A tryptophan, large and flat, sits in a loop of the target, an ATP-binding cassette domain-containing protein from Bacteroidales. The binder facing it is a nanobody. All structures and binding changes described here are computed predictions, not experimental observations.

Target sequence: MVSIKDLSYFYQSREGITQAIEGLTCSVADGEVLGLVGASGSGKSTLLHILSGILQDYKGEVLINGESPNPKHHSIALVPQHFGLLPWKSVRENILLPQAFGKACPRASKLPEIVAQLEVGHLLKRYPSQLSGGQKQRVALARAFVQSPDLLLMDEPFSALDIETAEKGRASFRSFQKELGVTTILVSHNPQEIETLTDRVQRMP

Starting nanobody sequence: QVQLQESGGGLVQAGGSLRLSCAASGSDVSLNIMTWYRQAPGKQREWVATMPPKGKLPYASSVEGRFTLSRDNAKNTVYLQMNSLKPEDTAVYYCNLIRGLFFYWGQGTQVTVSS

The two are predicted to dock like this:
Amino acid sequence: MVSIKDLSYFYQSREGITQAIEGLTCSVADGEVLGLVGASGSGKSTLLHILSGILQDYKGEVLINGESPNPKHHSIALVPQHFGLLPWKSVRENILLPQAFGKACPRASKLPEIVAQLEVGHLLKRYPSQLSGGQKQRVALARAFVQSPDLLLMDEPFSALDIETAEKGRASFRSFQKELGVTTILVSHNPQEIETLTDRVQRMP
Amino acid sequence: QVQLQESGGGLVQAGGSLRLSCAASGSDVSLNIMTWYRQAPGKQREWVATMPPKGKLPYASSVEGRFTLSRDNAKNTVYLQMNSLKPEDTAVYYCNLIRGLFFYWGQGTQVTVSS
Repeated sequence: MVSIKDLSYFYQSREGITQAIEGLTCSVADGEVLGLVGASGSGKSTLLHILSGILQDYKGEVLINGESPNPKHHSIALVPQHFGLLPWKSVRENILLPQAFGKACPRASKLPEIVAQLEVGHLLKRYPSQLSGGQKQRVALARAFVQSPDLLLMDEPFSALDIETAEKGRASFRSFQKELGVTTILVSHNPQEIETLTDRVQRMP
Repeated sequence: QVQLQESGGGLVQAGGSLRLSCAASGSDVSLNIMTWYRQAPGKQREWVATMPPKGKLPYASSVEGRFTLSRDNAKNTVYLQMNSLKPEDTAVYYCNLIRGLFFYWGQGTQVTVSS
């Protein structure tokens, strides 16, 4: 369960103080997919940084399973807009990257099934430069799903894909999310993704 | 807030050299993966070279032997020394910092190599 109460965040720059989040209150139930919408610059990325434990100097309360975001205690998976693959690492190494950082991957034993379902099993020895955008996206999904995370953060995960490839990625996400019951926050500007993939919608203030 | 500022780009004749700088604030270059990418007009952004916190410094095959990464921890800055420049090295060069799989980008610096 994710609980956010009266969250505010300010960036300090040479040009002064910018309020990125203005008193956000919301919650995400276990296994719920929350859609997060708002204009560019409305604090969506800032919220993902707070939930991942990267930004800590906020006002208000943020709890993941009753504790403030803590990368040592919480398993937080991210599917970023541009996939977040390390270009000098193989596909296999990218999928298992959380293990290299000491995080548990309880579904690593199911890697053959995961990559087969995502149609990237034949690519395990290849490198990101040898992949299409759709293949990179499915590798990023595989990386999230080997972890069985406490919270899955998805930042515009299908926006760089053509229509058919995006639909395939969405179908794969639906299937895995239902199977694992993973608590998810999905950032998307696509109304169809919000309608079909999410249980509720939160607009950034 | 992580901020990256590239500098050192410009116009140079083929065979010449440039040193690009990426000054970071809001995060330590020595504790994060620092990467250079480039984007030529009409092409996709391509990987050039990476400085992980420790270990080997991987380079794209197209630049290996000509480009060298280095780091100055006191200035929180990463450098890309580019030697034996070719017209095909012409691009906007972007510095990138990777922290927790979040990618942070600078605004880029233009490198133009004339024949």

Residues are numbered sequentially along each chain, not by an antibody scheme. The tryptophan is the target's W88, and the nanobody starts with I33, W47, T50 and P58 against it. The nanobody's third binding loop, CDR3, meets a patch that includes the target's H49, I54, L78 and R143. Each candidate is made from and compared with the parent, the best design so far.

## Candidate 1: Y104R

What happens when the nanobody's CDR3 takes the mutation Y104R?

Prediction: The candidate ranks far worse and is dropped. In the parent, Y104 lies against the target's helical residue H49 and hydrogen-bonds to it. With arginine, the complex has no reliable pose, so new contacts cannot be read. A flexible, positively charged chain is probably a poor substitute for the ring and hydroxyl of tyrosine.

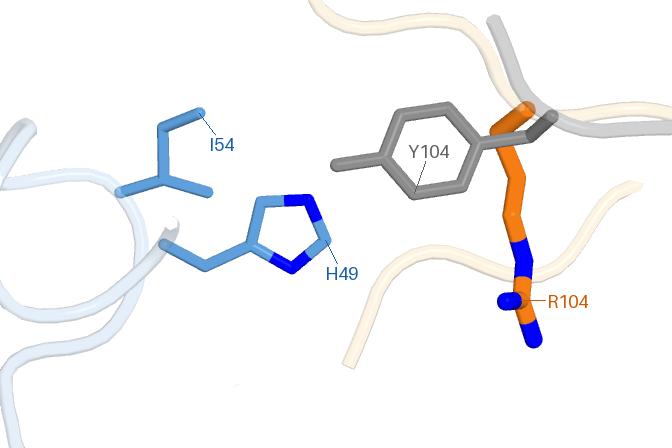
Y104R near the target's H49 and I54, with the old side chain in gray, the new one in orange and target residues in blue. Here and below, any dashes link polar atoms that lie close in one sampled model; the text goes by what most predictions agree on, which may be fewer bonds.

## Candidate 2: L101I

How does L101I, a swap between isomers in CDR3, fare?

Prediction: The modelled interaction gets weaker, and the parent stays. The nanobody's L101 rests against the target's R143, while the isoleucine version cannot be placed with confidence. Both side chains are equally large and hydrophobic, but isoleucine branches closer to the backbone, so shape is the likely issue.

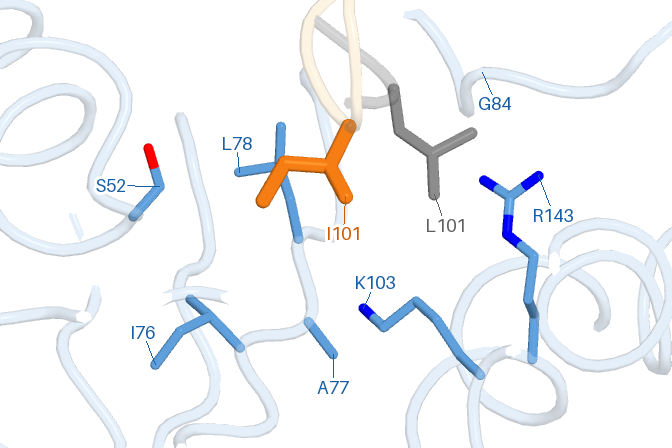
L101I, with target residues including L78, G84 and R143.

## Candidate 3: P58L

What follows from P58L in CDR2?

Prediction: This candidate ranks better and becomes the parent. Proline and leucine both contact the target's W88, so the gain involves no new partner. Leucine reaches farther and may cover the tryptophan's indole ring more fully, though removing proline also frees the backbone.

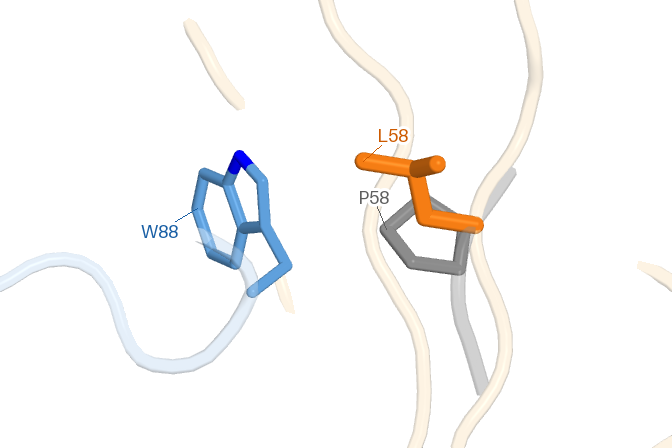
P58L beside the target's W88.

## Candidate 4: L58F and I98R

What is the effect of L58F in CDR2 together with I98R in CDR3?

Prediction: The modelled interaction gets much weaker, and neither mutation is kept. In the parent, L58 sits against the target's W88 and I98 only grazes its L86 and W88. The candidate has no dependable pose. Phenylalanine may crowd the tryptophan, or arginine may bring a charge into oily surroundings, but the pair does not separate these explanations.

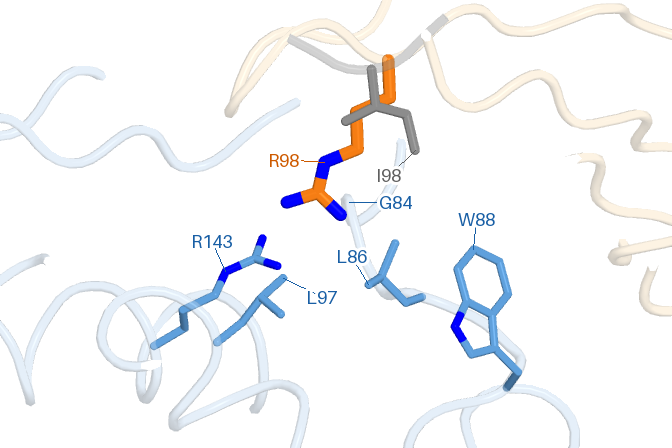
I98R, with target residues including L86, W88 and R143.

## Candidate 5: T50M and L101M

How do two methionines compare, T50M in CDR2 and L101M in CDR3?

Prediction: The ranking is essentially unchanged, so the parent stays. M50 keeps threonine's contact with the target's W88, and the nanobody's T35 now meets that ring too. The parent's L101 touches the target's F101 and R143, whereas M101 touches its L97. Flexible methionine may adapt to both places, or a gain at one may cancel a loss at the other.

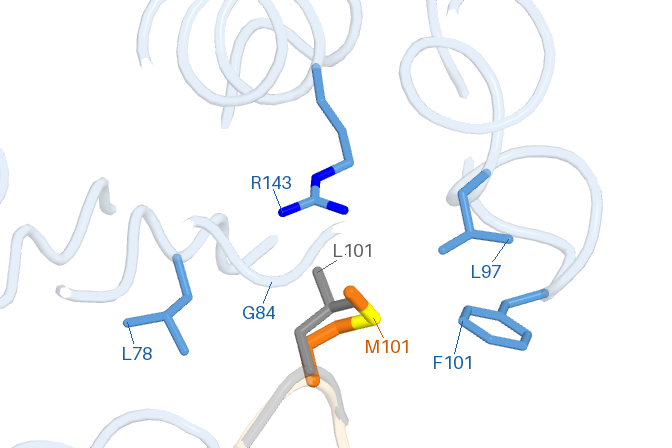
L101M among target residues including L97, F101 and R143.

## Candidate 6: L101D and F102S

Where does a candidate with L101D and F102S, both in CDR3, rank?

Prediction: It ranks far worse and is discarded. The parent's L101 contacts the target's F101 and R143, and its F102 nestles among the target's L48, H49, S52, I54 and L78. With small polar residues at both positions, the binding geometry becomes uncertain. Aspartate could in principle pair with R143, but lost hydrophobic packing probably dominates. Neither mutation can be blamed alone.

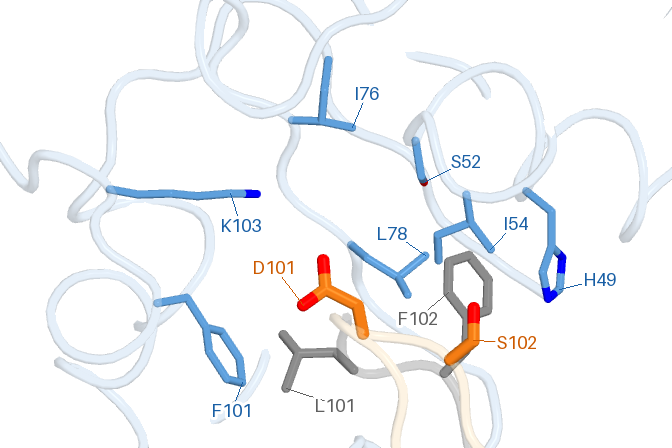
L101D and F102S laid onto the parent's pose, near target residues including H49, I54, L78 and F101.

## Candidate 7: T50V

What does T50V do in CDR2?

Prediction: The modelled interaction gets much stronger, making this the new parent. Valine contacts the target's W88, as threonine does. Elsewhere, the nanobody's I33 gains a contact with the target's F101, and its T35 gains one with W88. Valine has nearly the shape of threonine, with a methyl in place of the hydroxyl. It plausibly spares the cost of burying a polar group and lets its neighbours settle around the ring.

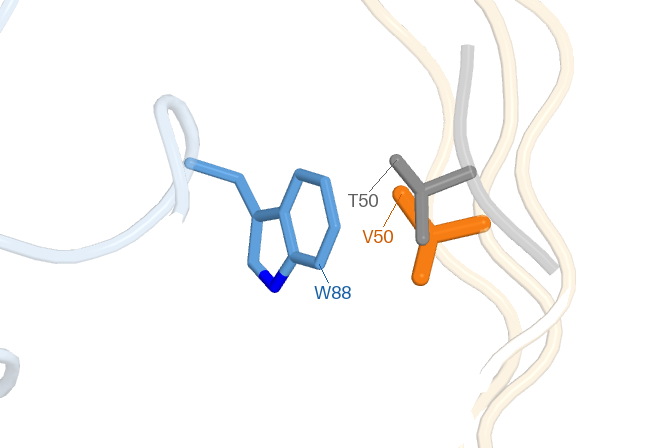
T50V beside the target's W88.

## Candidate 8: I33L and L58N

What comes of pairing I33L in CDR1 with L58N in CDR2?

Prediction: The pair ranks far worse, and the parent is retained. Its I33 contacts the target's W88 and F101, and its L58 contacts W88. In the candidate, L33 loses F101, and both L33 and N58 merely brush W88. The hydrophobic cover over the tryptophan appears to loosen, although this comparison alone cannot divide the cost between the mutations.

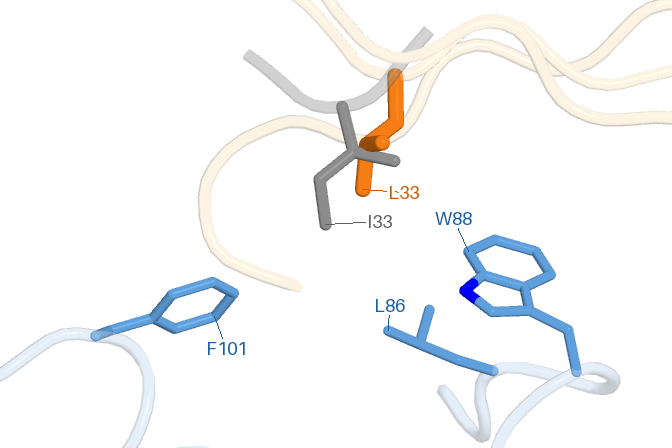
I33L with the target's L86, W88 and F101.

## Candidate 9: L101I

How does L101I in CDR3 fare now that the parent carries V50 and L58?

Prediction: The modelled interaction gets much weaker, so leucine stays. This time the new contacts can be read. Position 101 leaves the target's R143 for its L78, and the nanobody's F103 picks up the target's L86. These contacts evidently do not compensate. With losses in both backgrounds, branching next to the backbone seems ill suited to this position.

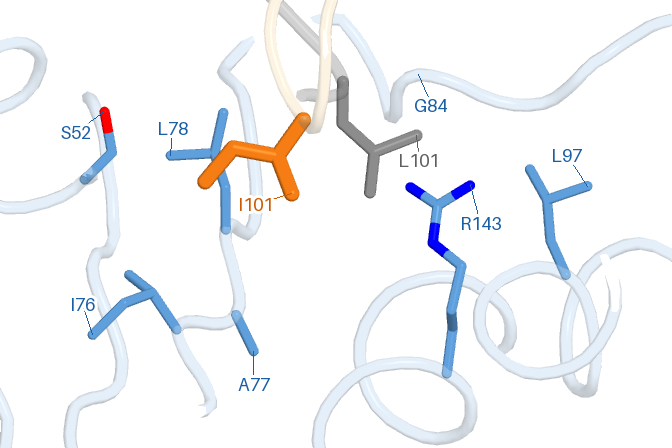
L101I, with target residues including L78, L97 and R143.

## Candidate 10: Y104L

What is the result of Y104L in CDR3?

Prediction: The candidate ranks far worse and is set aside. Tyrosine's hydrogen bond to the target's H49 disappears, and leucine hardly reaches the histidine. The nanobody's L101 and F103 gain contacts with the target's L97 and L86, respectively, without making up the difference. Since arginine also fares badly here, the position probably needs tyrosine's combination of a rigid ring and a well-placed hydroxyl.

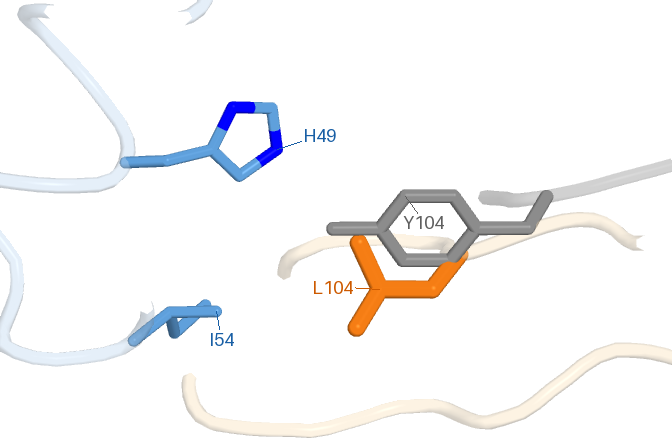
Y104L near the target's H49 and I54.

## Candidate 11: I33L

What does I33L in CDR1 do by itself?

Prediction: The modelled interaction gets weaker, and isoleucine is kept. L33 still lies against the target's W88 but loses its F101, suggesting that isoleucine's shape is what bridges the two rings. The loss is smaller than in candidate 8, which has the same parent, so L58N probably adds a cost of its own there.

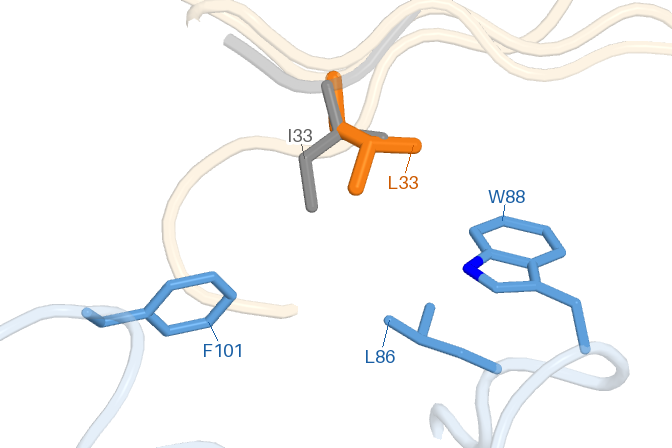
I33L with the target's L86, W88 and F101.

## Candidate 12: V50L

How does the ranking respond to V50L in CDR2?

Prediction: It becomes far worse, and the parent stands. V50 fits against the target's W88, but no trustworthy pose emerges with leucine. The space may be too tight for a longer, forked side chain. Size alone is an incomplete explanation, because methionine is tolerated in candidate 5, perhaps because its unbranched chain can bend aside.

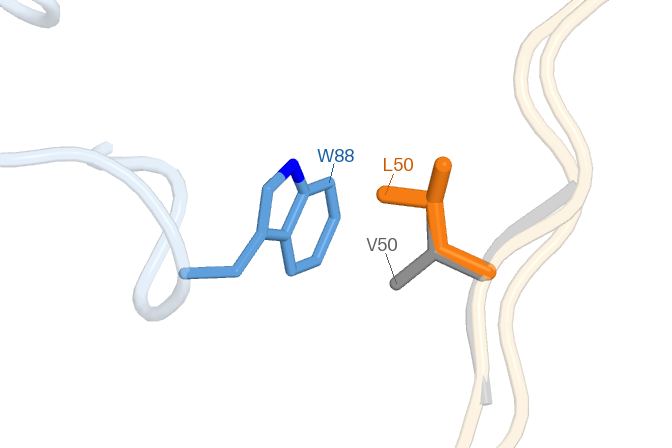
V50L laid onto the parent's pose, beside the target's W88.

## Candidate 13: V50W

And what about V50W at the same position?

Prediction: The modelled interaction gets much weaker, so valine remains. The compact contact with the target's W88 gives way to a complex with no well-defined arrangement. Two tryptophans can pack well together, but a rigid double ring probably lacks room in a spot that suits valine.

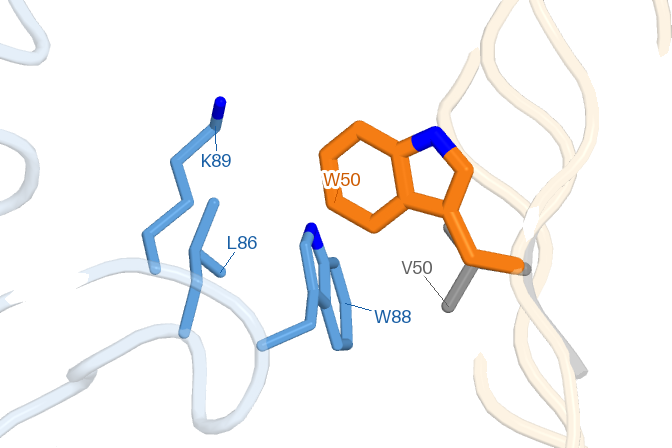
V50W laid onto the parent's pose, with the target's L86, W88 and K89.

## Candidate 14: F102N and F103Y

What happens when CDR3 takes both F102N and F103Y?

Prediction: This candidate ranks far worse and is not carried forward. In the parent, F102 contacts the target's L48, H49, I54 and L78, while F103 lies against its G84. The candidate's pose is unresolved. As in candidate 6, a small polar residue replaces F102, which makes the loss of that ring the leading suspect. Both candidates carry a second mutation, however, and the hydroxyl of Y103 may also matter.

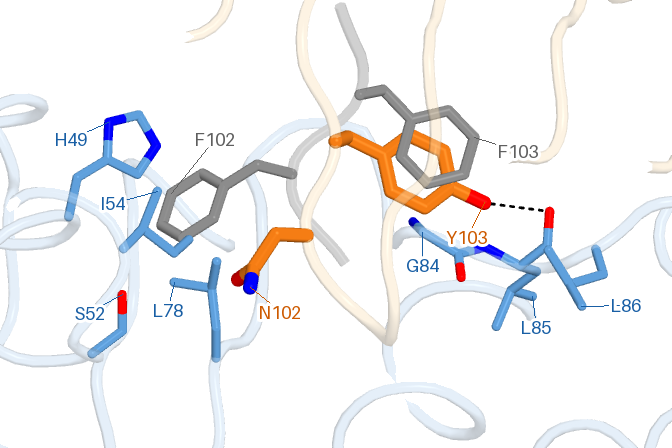
F102N and F103Y, with target residues including H49, I54, L78 and G84.

## Candidate 15: T35A and G100Q

How does T35A in CDR1 fare alongside G100Q in CDR3?

Prediction: The modelled interaction gets stronger, and both mutations are kept. Glycine only skims the target's L78, whereas Q100 hydrogen-bonds to the backbone of the target's S52 and rests on its I54. A35 keeps threonine's contact with the target's W88, and the nanobody's Y37 and I98 now pack against that ring too. Glutamine supplies a new polar link and alanine may let the tryptophan sit closer, but their contributions cannot be separated.

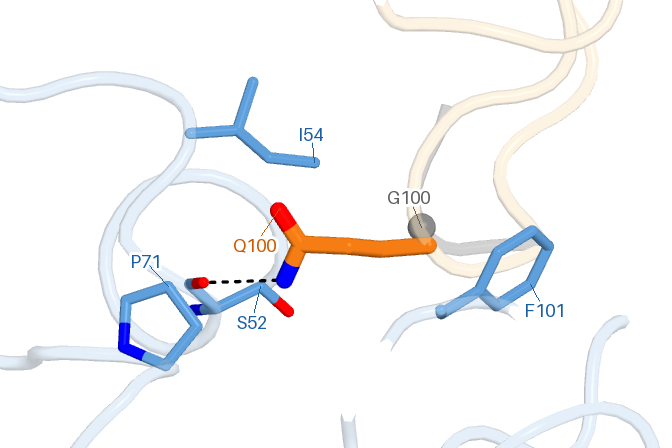
G100Q with the target's S52, I54, P71 and F101.

## What the target wants

Candidate 15 is the best design overall, carrying T35A, T50V, P58L and G100Q. It ranks far better than the starting nanobody, and its interface is predicted with confidence.

Final nanobody sequence: QVQLQESGGGLVQAGGSLRLSCAASGSDVSLNIMAWYRQAPGKQREWVAVMPPKGKLLYASSVEGRFTLSRDNAKNTVYLQMNSLKPEDTAVYYCNLIRQLFFYWGQGTQVTVSS

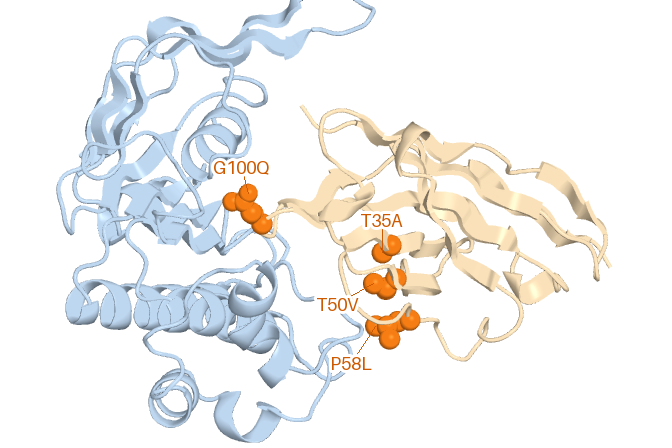
The whole final complex, with the target in pale blue, the nanobody in pale orange and the side chains that differ from the start as orange spheres.

The predictions favor a close-fitting, largely nonpolar cradle for the target's W88. The nanobody supplies it with compact valine at 50, leucine at 58 and isoleucine at 33, which also reaches the target's F101. Its A35, Y37, W47 and I98 complete the cradle.

In CDR3, they favor leucine at 101 against the target's F101 and R143, and tyrosine at 104 to hydrogen-bond with its H49. Less certainly, since the evidence comes from paired mutations, they favor phenylalanine at 102 in the pocket around the target's L48, I54 and L78, and glutamine at 100 to reach the backbone of its S52.

The predictions argue against leucine or tryptophan at 50, replacing Y104 with arginine or leucine, and probably small polar residues at 58 or 102. They also discourage exchanging leucine and isoleucine at 33 or 101, where the shape of a side chain appears to matter even when its hydrophobic character is preserved.